Reshaping a minibinder against a Bacteroidales site-specific integrase

The target was a site-specific integrase from Bacteroidales, possibly a single domain of it: MATFRFELDHKPTRNKTYNLYLMVTAAGKRIKKKTGIQLKRIDDFNPQCKGNNWIRANVPDAKVLDEQLCLMLAQANDAYQELASDGDVSFC

The starting minibinder was: MSEKLESFKSFEELDREARRRLREAERRIPDGSGRRRRRARLLADKFQYVFALMDGDIEGANKILRKIDRFIDKLL

Co-folded model of the target and the binder:
Amino acid sequence: MATFRFELDHKPTRNKTYNLYLMVTAAGKRIKKKTGIQLKRIDDFNPQCKGNNWIRANVPDAKVLDEQLCLMLAQANDAYQELASDGDVSFC
Amino acid sequence: MSEKLESFKSFEELDREARRRLREAERRIPDGSGRRRRRARLLADKFQYVFALMDGDIEGANKILRKIDRFIDKLL
Repeated sequence: MATFRFELDHKPTRNKTYNLYLMVTAAGKRIKKKTGIQLKRIDDFNPQCKGNNWIRANVPDAKVLDEQLCLMLAQANDAYQELASDGDVSFC
Repeated sequence: MSEKLESFKSFEELDREARRRLREAERRIPDGSGRRRRRARLLADKFQYVFALMDGDIEGANKILRKIDRFIDKLL
């Protein structure tokens, strides 16, 4: 019921970087959270990645950034599991 | 309880109490027309609350919890 994706804002910041967001869609609502990651180029982000490789390898510390994104995604998914499951615990 | 949620000294204490309150609020949403929409609203507020905690924004998290309490009061 909830979907999670990372999205890069194409509107540059004052420092000519681009903010990366976690976008949550749940029951028709879109909730946006800053990741705290800013990229220098739009092409540094791969939204169509497979296997949690959102940051292109040529970016300094790309692996560290991908790990931070994985942690954030896990925290959001954990919150979804706990918050949604109270209403959906029963079988049958 | 119509009283405002008090600030807690630690994020862990706040998160534990708030999760308990949020789970209770979902259980109290009435059956019938509009239940799906009300549950969706509550779920979105739950994520906004979690996101505020992840940022260390205790004031923002408390504001969202007070918003949720007001939402529940209107249902009862």

Every structure and outcome here came from computation, and none was measured in an experiment.

We began with three swaps on the binder's second helix: A40->Y, L43->M and F51->W. A40 had rested on target A27, L43 on target A26 and Y80, and F51 on target L22, V24, I31 and K33. The variant was predicted to bind more loosely than the starting design, which remained our working design. It had no reliable placement on the target. The larger rings may have crowded the interface, but we could not single out a swap.

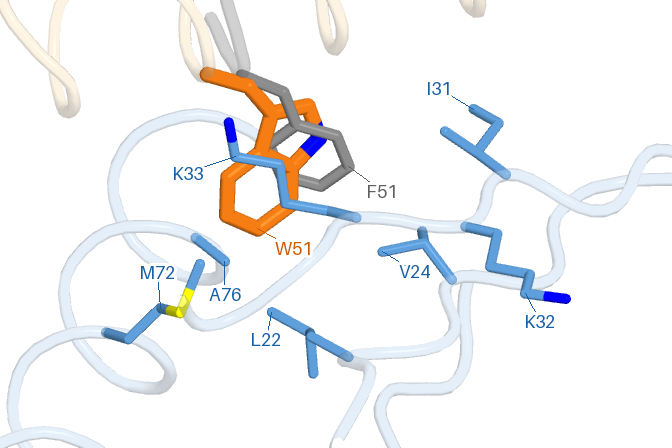
F51->W near target L22, V24, I31 and K33, with the old side chain gray, the new one orange and target residues blue. Here and below, any dashes link polar atoms that lie close in one sampled model; the discussion ignores those that don't recur across predictions.

Round two combined L22->E and E26->F on the first helix with A40->L. The binder's L22 had touched target L83, E26 had touched target G87, and A40 target A27. Against the working design, this variant ranked lower for predicted binding. Again no dependable complex emerged. Placing a charge against a leucine was one plausible cost among the three changes.

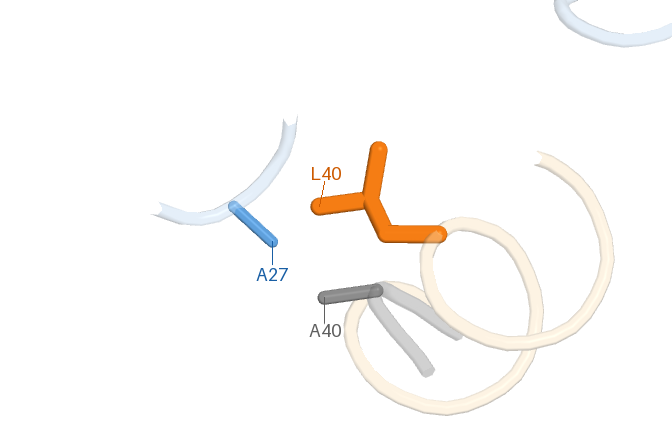
A40->L beside target A27.

Round three tried L53->K, at a second-helix position with no lasting target contact. The predicted effect on binding was strongly favorable, and this became the working design. The binder shifted on the target, though K53 itself only grazed target A79 and E82. Binder R19 gained a hydrogen bond to the backbone of target E82, K46 reached target Y80 and F47 reached target A26, while F51 left target V24. Trading an unused greasy side chain for a positive charge near a glutamate may have encouraged the new fit.

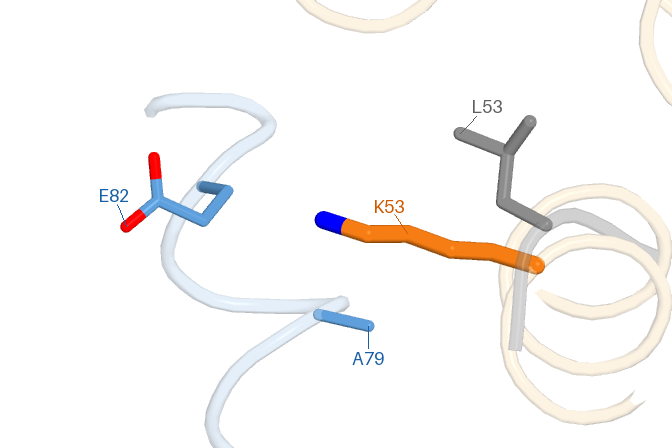
L53->K near target A79 and E82, with the old binder laid onto the new pose.

Next came A18->Y on the first helix, where the alanine had just brushed target L83. This yielded a binder predicted to grip much less firmly than the working design. The tyrosine did settle against target L83, and binder D15 and K53 picked up contacts. But R19 lost its salt bridge to target E82, binder L22 came off target L83, and K46 came off target Y80. The ring seemed to win its contact by displacing more useful ones.

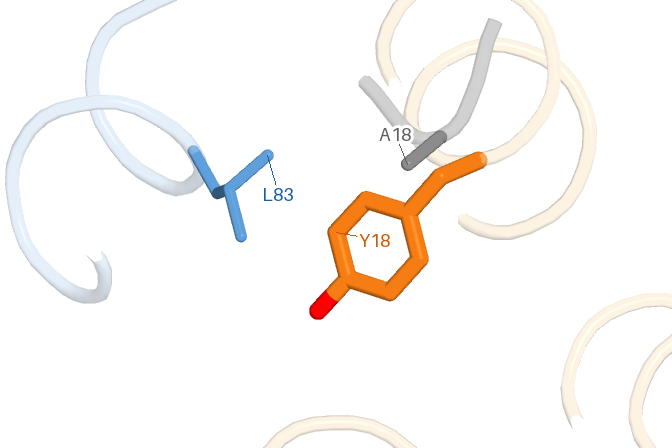
A18->Y beside target L83.

Round five tested A18->E, replacing the same alanine at the edge of target L83. Relative to the working design, predicted binding deteriorated sharply. The binder could not be placed with confidence. With both a ring and an acid faring badly, the likeliest reading was that this spot preferred something small, and the acidic target E82 may also have repelled the glutamate.

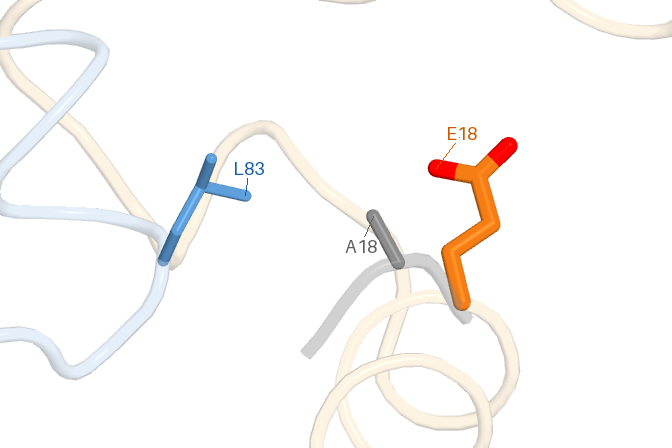
A18->E beside target L83, with the variant laid onto the earlier design's pose.

Round six made the swap K46->M on the second helix, where the lysine had lain against target Y80 and L83. Predicted binding was on par with the working design, which we kept. Methionine held both contacts and added target F91. Binder R39 gained a hydrogen bond to the backbone of target S90, while F51 lost target F4. The lysine's hydrocarbon stem had probably been doing the work, and methionine could stand in for it.

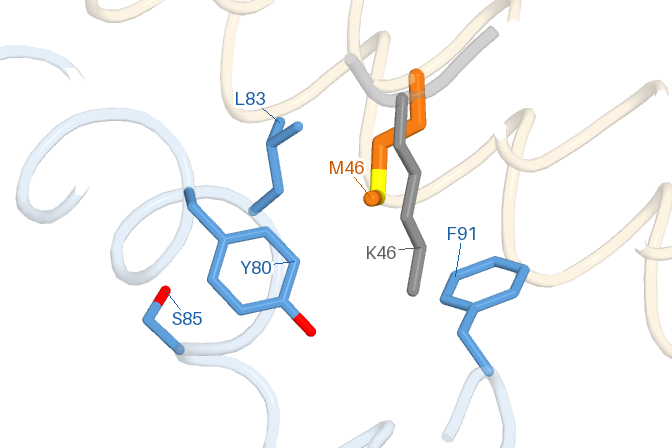
K46->M among target Y80, L83 and F91.

In round seven we had R19->Y. This first-helix arginine had leaned on target E82 and L83, forming both a salt bridge and a backbone hydrogen bond with E82. The variant ranked below the working design for predicted binding. Tyrosine touched target L83 and D86 but made neither polar link. Packing alone apparently could not replace a positive charge on this acidic stretch.

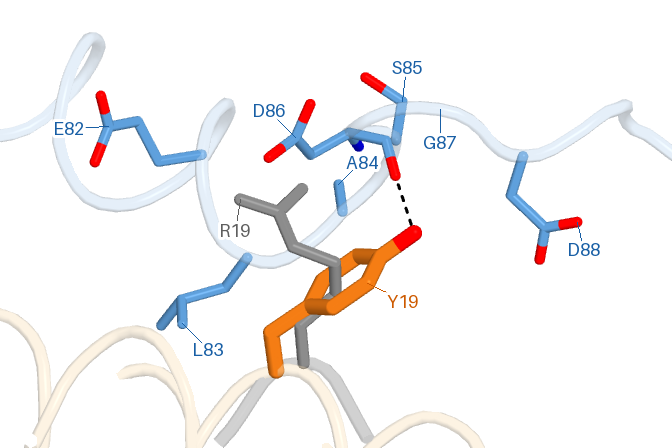
R19->Y near target E82, L83 and D86.

Round eight tried A40->F, where the alanine had been skimming target A26, A27 and K29. The computed effect on binding was neutral, and we left the swap behind. The ring lay against target K29. Binder F51 regained target V24 and K53 settled on target A79, but V50 lost target A76, and F51 lost target F4 and L22. There seemed to be room for bulk here, with gains and losses roughly cancelling.

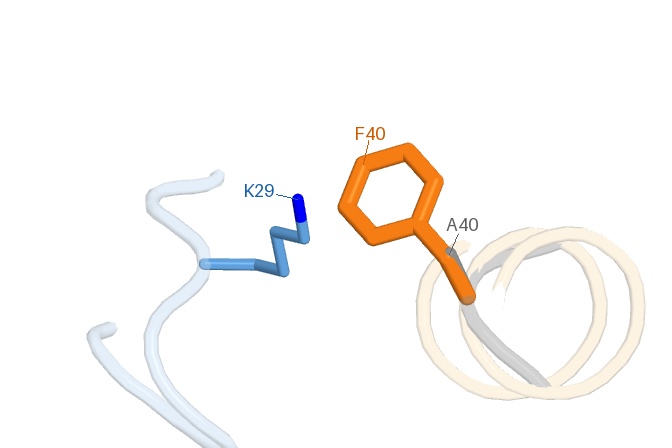
A40->F beside target K29, with the old binder laid onto the new pose.

Round nine brought L43->Q, K46->P and Y49->E, all on the second helix. L43 had touched target A26 and Y80, K46 target Y80 and L83, and Y49 target L83. The resulting binder was expected to hold the target far less firmly than the working design. No trustworthy arrangement was found. Proline tends to break a helix, and the other swaps put polar groups against a greasy surface, so any of them could have contributed.

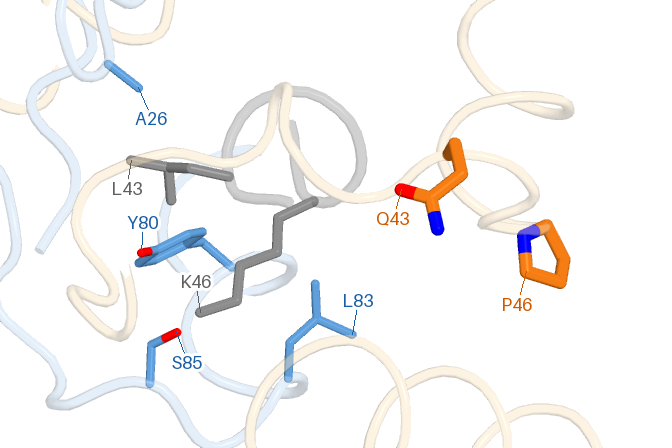
K46->P and L43->Q near target A26, Y80 and L83, with the variant laid onto the earlier design's pose.

Round ten moved to the third helix for D69->N, where the aspartate had no regular contact with the target. Predicted binding stayed about the same, and so did the working design. The asparagine made no lasting contact either, so this charge probably mattered little to the interface.

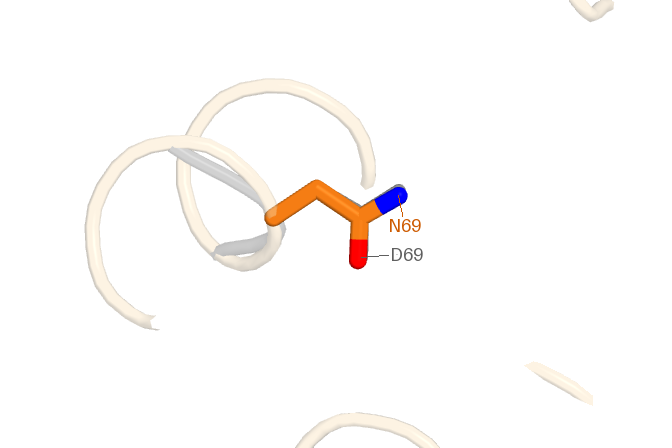
D69->N, with the old binder laid onto the new pose and no target residue close enough to draw.

Round eleven combined R39->Y, K46->M and F47->I. R39 had no persistent partner by then, K46 lay on target Y80 and L83, and F47 spread across target A2, F4, V24, A26, I31 and Y80. The variant was predicted to bind more tightly, and all three swaps entered the working design. Y39 met target F91, M46 covered target Y80, L83, A84 and F91, and the smaller I47 kept target V24, I31 and Y80. Binder R23, A40 and L42 gained contacts with target V89, K29 and F91 respectively, while F51 lost target F4 and L22. Since K46->M alone had been neutral, the gain probably needed at least one of its companions, perhaps to seat the helix more snugly.

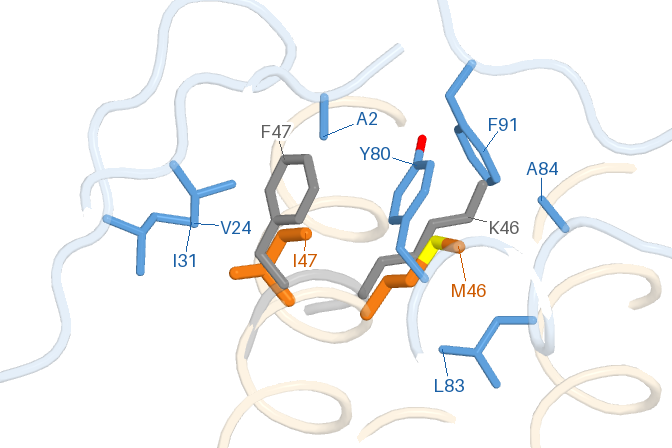
F47->I and K46->M among target V24, I31, Y80, L83, A84 and F91.

Round twelve joined D15->E to two reversals, Y39->R and I47->F. D15 had sat near the like charge of target E82, Y39 on target F91, and I47 on target V24, I31 and Y80. Compared with the working design, it ranked lower for predicted binding. F47 spread out again, R39 touched target F91 and hydrogen-bonded to the S90 backbone, and E15 reached target L83 while staying near E82. The salt bridge to target E82 passed from binder R19 to K53, and V50 lost target A76. The result fitted a benefit from Y39 or I47, although the longer acid could also have been responsible.

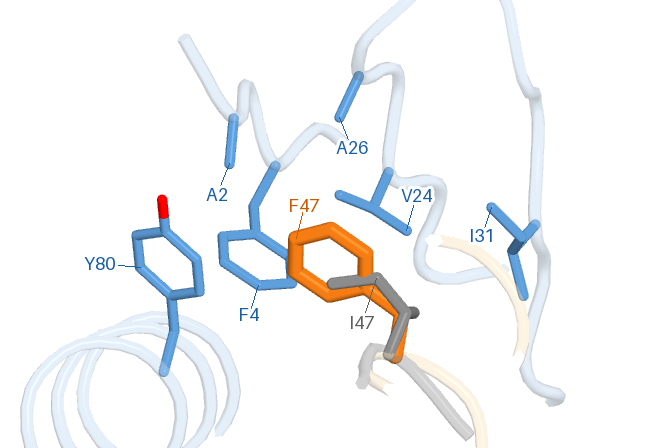
I47->F among target A2, F4, V24, A26 and Y80.

Round thirteen tried L22->M, A40->L and F51->Y. The binder's L22 had touched target L83, A40 target K29, and F51 target V24, I31, K32 and K33. The predicted effect on binding was detrimental. M22 kept target L83 and L40 moved to target A27. Y51 left target V24, reached target F4 and L22, and hydrogen-bonded to the I31 backbone. Binder L42 lost target F91 and L43 lost target A27. The contacts did not clearly explain the decline, but a new hydrogen bond had not been enough to prevent it.

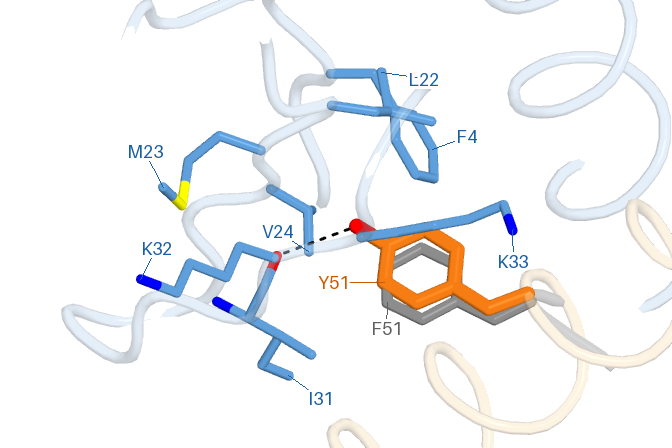
F51->Y among target F4, L22, V24, I31, K32 and K33.

Round fourteen combined Y39->W, M54->Q and D55->E. Y39 had touched target F91, M54 had nestled among target L22, K33, M72 and A76, and D55 had formed a salt bridge with target K33. These swaps gave a binder predicted to grip much more weakly than the working design. Its position on the target was uncertain. A polar amide in the methionine's largely greasy niche was a reasonable suspect, though it was never tested alone.

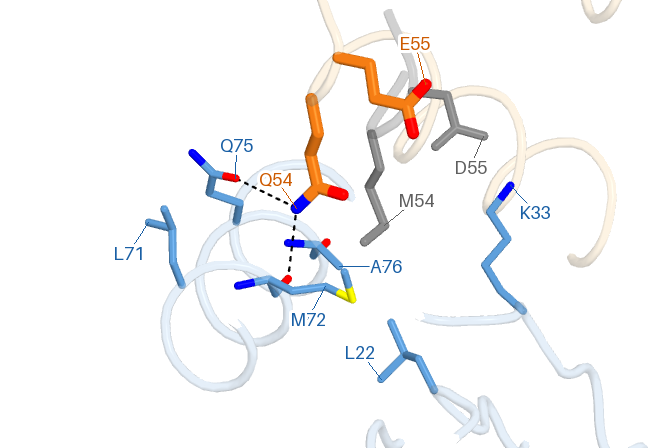
M54->Q and D55->E near target L22, K33, M72 and A76.

Round fifteen made the swap E3->S, in a binder loop with no sustained target contact. Predicted binding was essentially unchanged, and the swap was not kept. The serine also stayed off the interface, and a new hydrogen bond between binder E26 and target S90 brought no evident benefit.

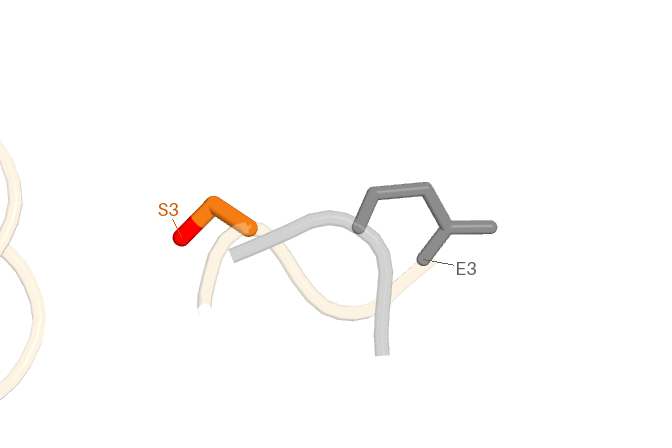
E3->S, with no target residue close enough to draw.

Round sixteen tested L43->M by itself, where the leucine had touched target A26, A27 and F91. The variant was predicted to be a tighter binder, and it became the working design. Methionine kept target A26 and A27 but let go of F91, as did binder Y39 and L42, and R23 left target V89. Those losses did not explain the gain, though a flexible, unbranched chain may have fitted the two alanines better. This swap had also been part of the opening round, a reminder that a group's result says little about each member.

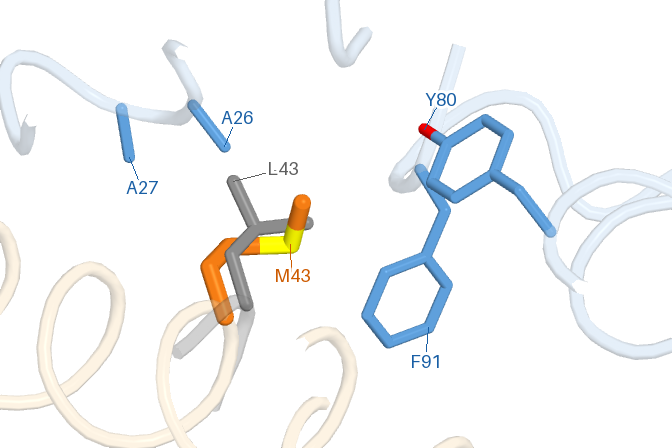
L43->M near target A26, A27, Y80 and F91.

Round seventeen brought R19->N, A40->M and M46->G. R19 had formed salt bridges with target E82 and D86, along with its backbone hydrogen bond and its contact with target L83. A40 had touched target K29, and M46 target Y80, L83 and A84. The variant ranked far below the working design for predicted binding. N19 had no steady partner, G46 scarcely reached target L83, and M40 shifted to target A27. Binder Y39 and M43 both lost target A27, and M43 also lost A26. Removing a charged anchor and a hydrophobic one together probably loosened both helices' hold.

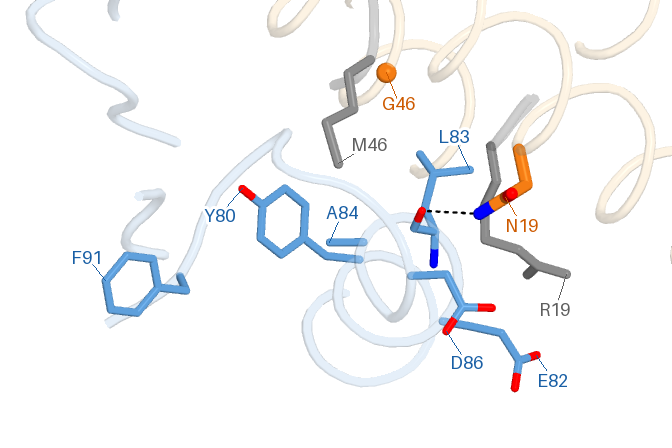
R19->N and M46->G near target Y80, E82, L83, A84 and D86.

Round eighteen tried F51->Q, where the ring had covered target V24, I31, K32 and K33. The predicted effect on binding was severely detrimental. Glutamine made only a hydrogen bond to the backbone of target K32, while binder Y39 regained target F91. As a lone swap, it gave good grounds to infer that this patch on the target's strands needed hydrophobic cover.

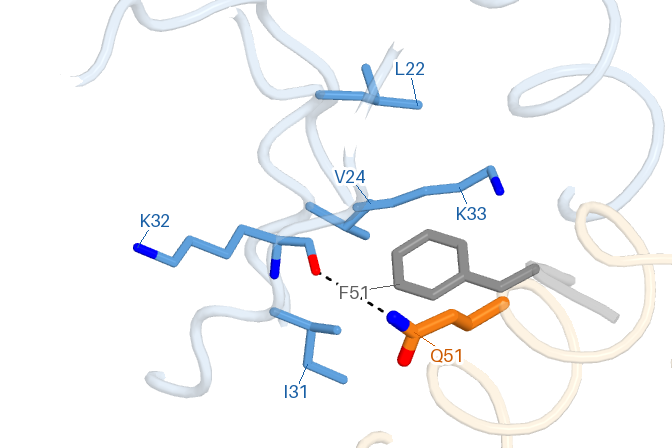
F51->Q near target V24, I31, K32 and K33.

Round nineteen combined E12->D, M46->I and V50->A. E12 had no stable target contact, M46 lay on target Y80, L83 and A84, and V50 on target A76, A79 and Y80. The binder was expected to grip far less firmly than the working design. D12 stayed clear of the target, I46 lost target A84, and A50 kept only target A79, while binder A18 gained target L83. The shorter side chains at 46 and 50 probably left gaps against the target's helix, though their shares could not be separated.

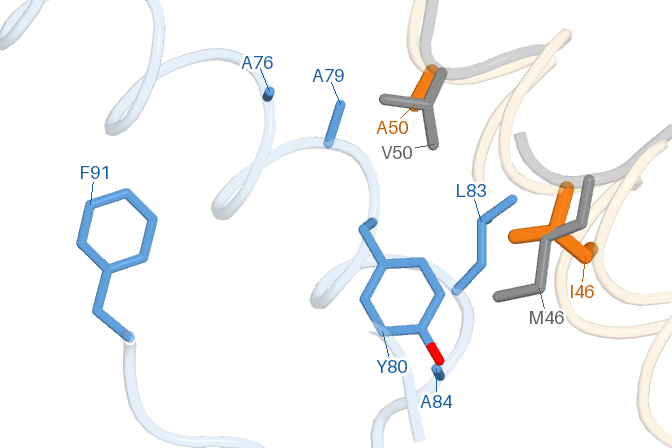
M46->I and V50->A near target A76, A79, Y80, L83 and A84.

The best design overall was the one from round sixteen, carrying R39->Y, L43->M, K46->M, F47->I and L53->K. It was predicted to bind far better than the starting design, with a confidently modelled interface.

Its sequence was: MSEKLESFKSFEELDREARRRLREAERRIPDGSGRRRRYARLMADMIQYVFAKMDGDIEGANKILRKIDRFIDKLL

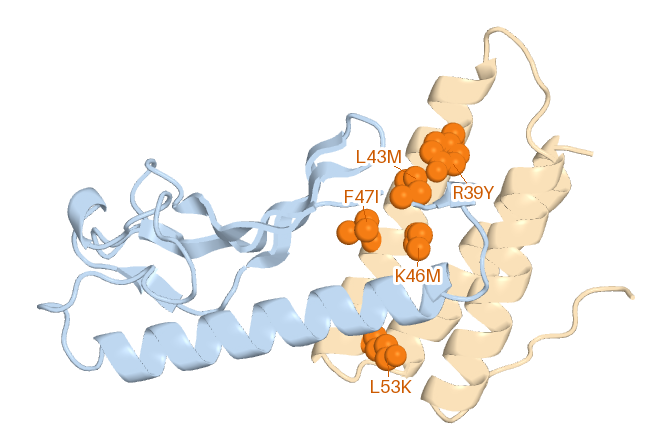
The whole final complex, with the target pale blue, the binder pale orange and side chains that differ from the start as orange spheres.

Taken together, the predictions favored a hydrophobic face on the binder's second helix, spanning the target's strands and helix. Toward the strands, that meant methionine at 43 on target A26 and A27, isoleucine at 47 on target V24, I31 and Y80, and phenylalanine at 51 over target V24 and I31 to K33. Toward the helix, it meant a long, unbranched side chain at 46 on target Y80 and L83, valine at 50 on target A76, A79 and Y80, and methionine at 54 between target L22 and M72. Binder L22 and Y49 added cover on target L83, and Y39 rested on target A27. Support for Y39, I47, V50 and M54 came from grouped swaps and was less certain than that for M43 and F51.

Around that face, the predictions favored arginine at 19 against target E82 and D86, and lysine rather than leucine at 53, while D55 kept its salt bridge to target K33. They favored leaving position 18 small, and showed no gain from enlarging 40 or from changing the remote positions 3 and 69. They weighed against bulk or an acid at 18, loss of the charge at 19, and polar, shortened or helix-breaking residues in the hydrophobic face.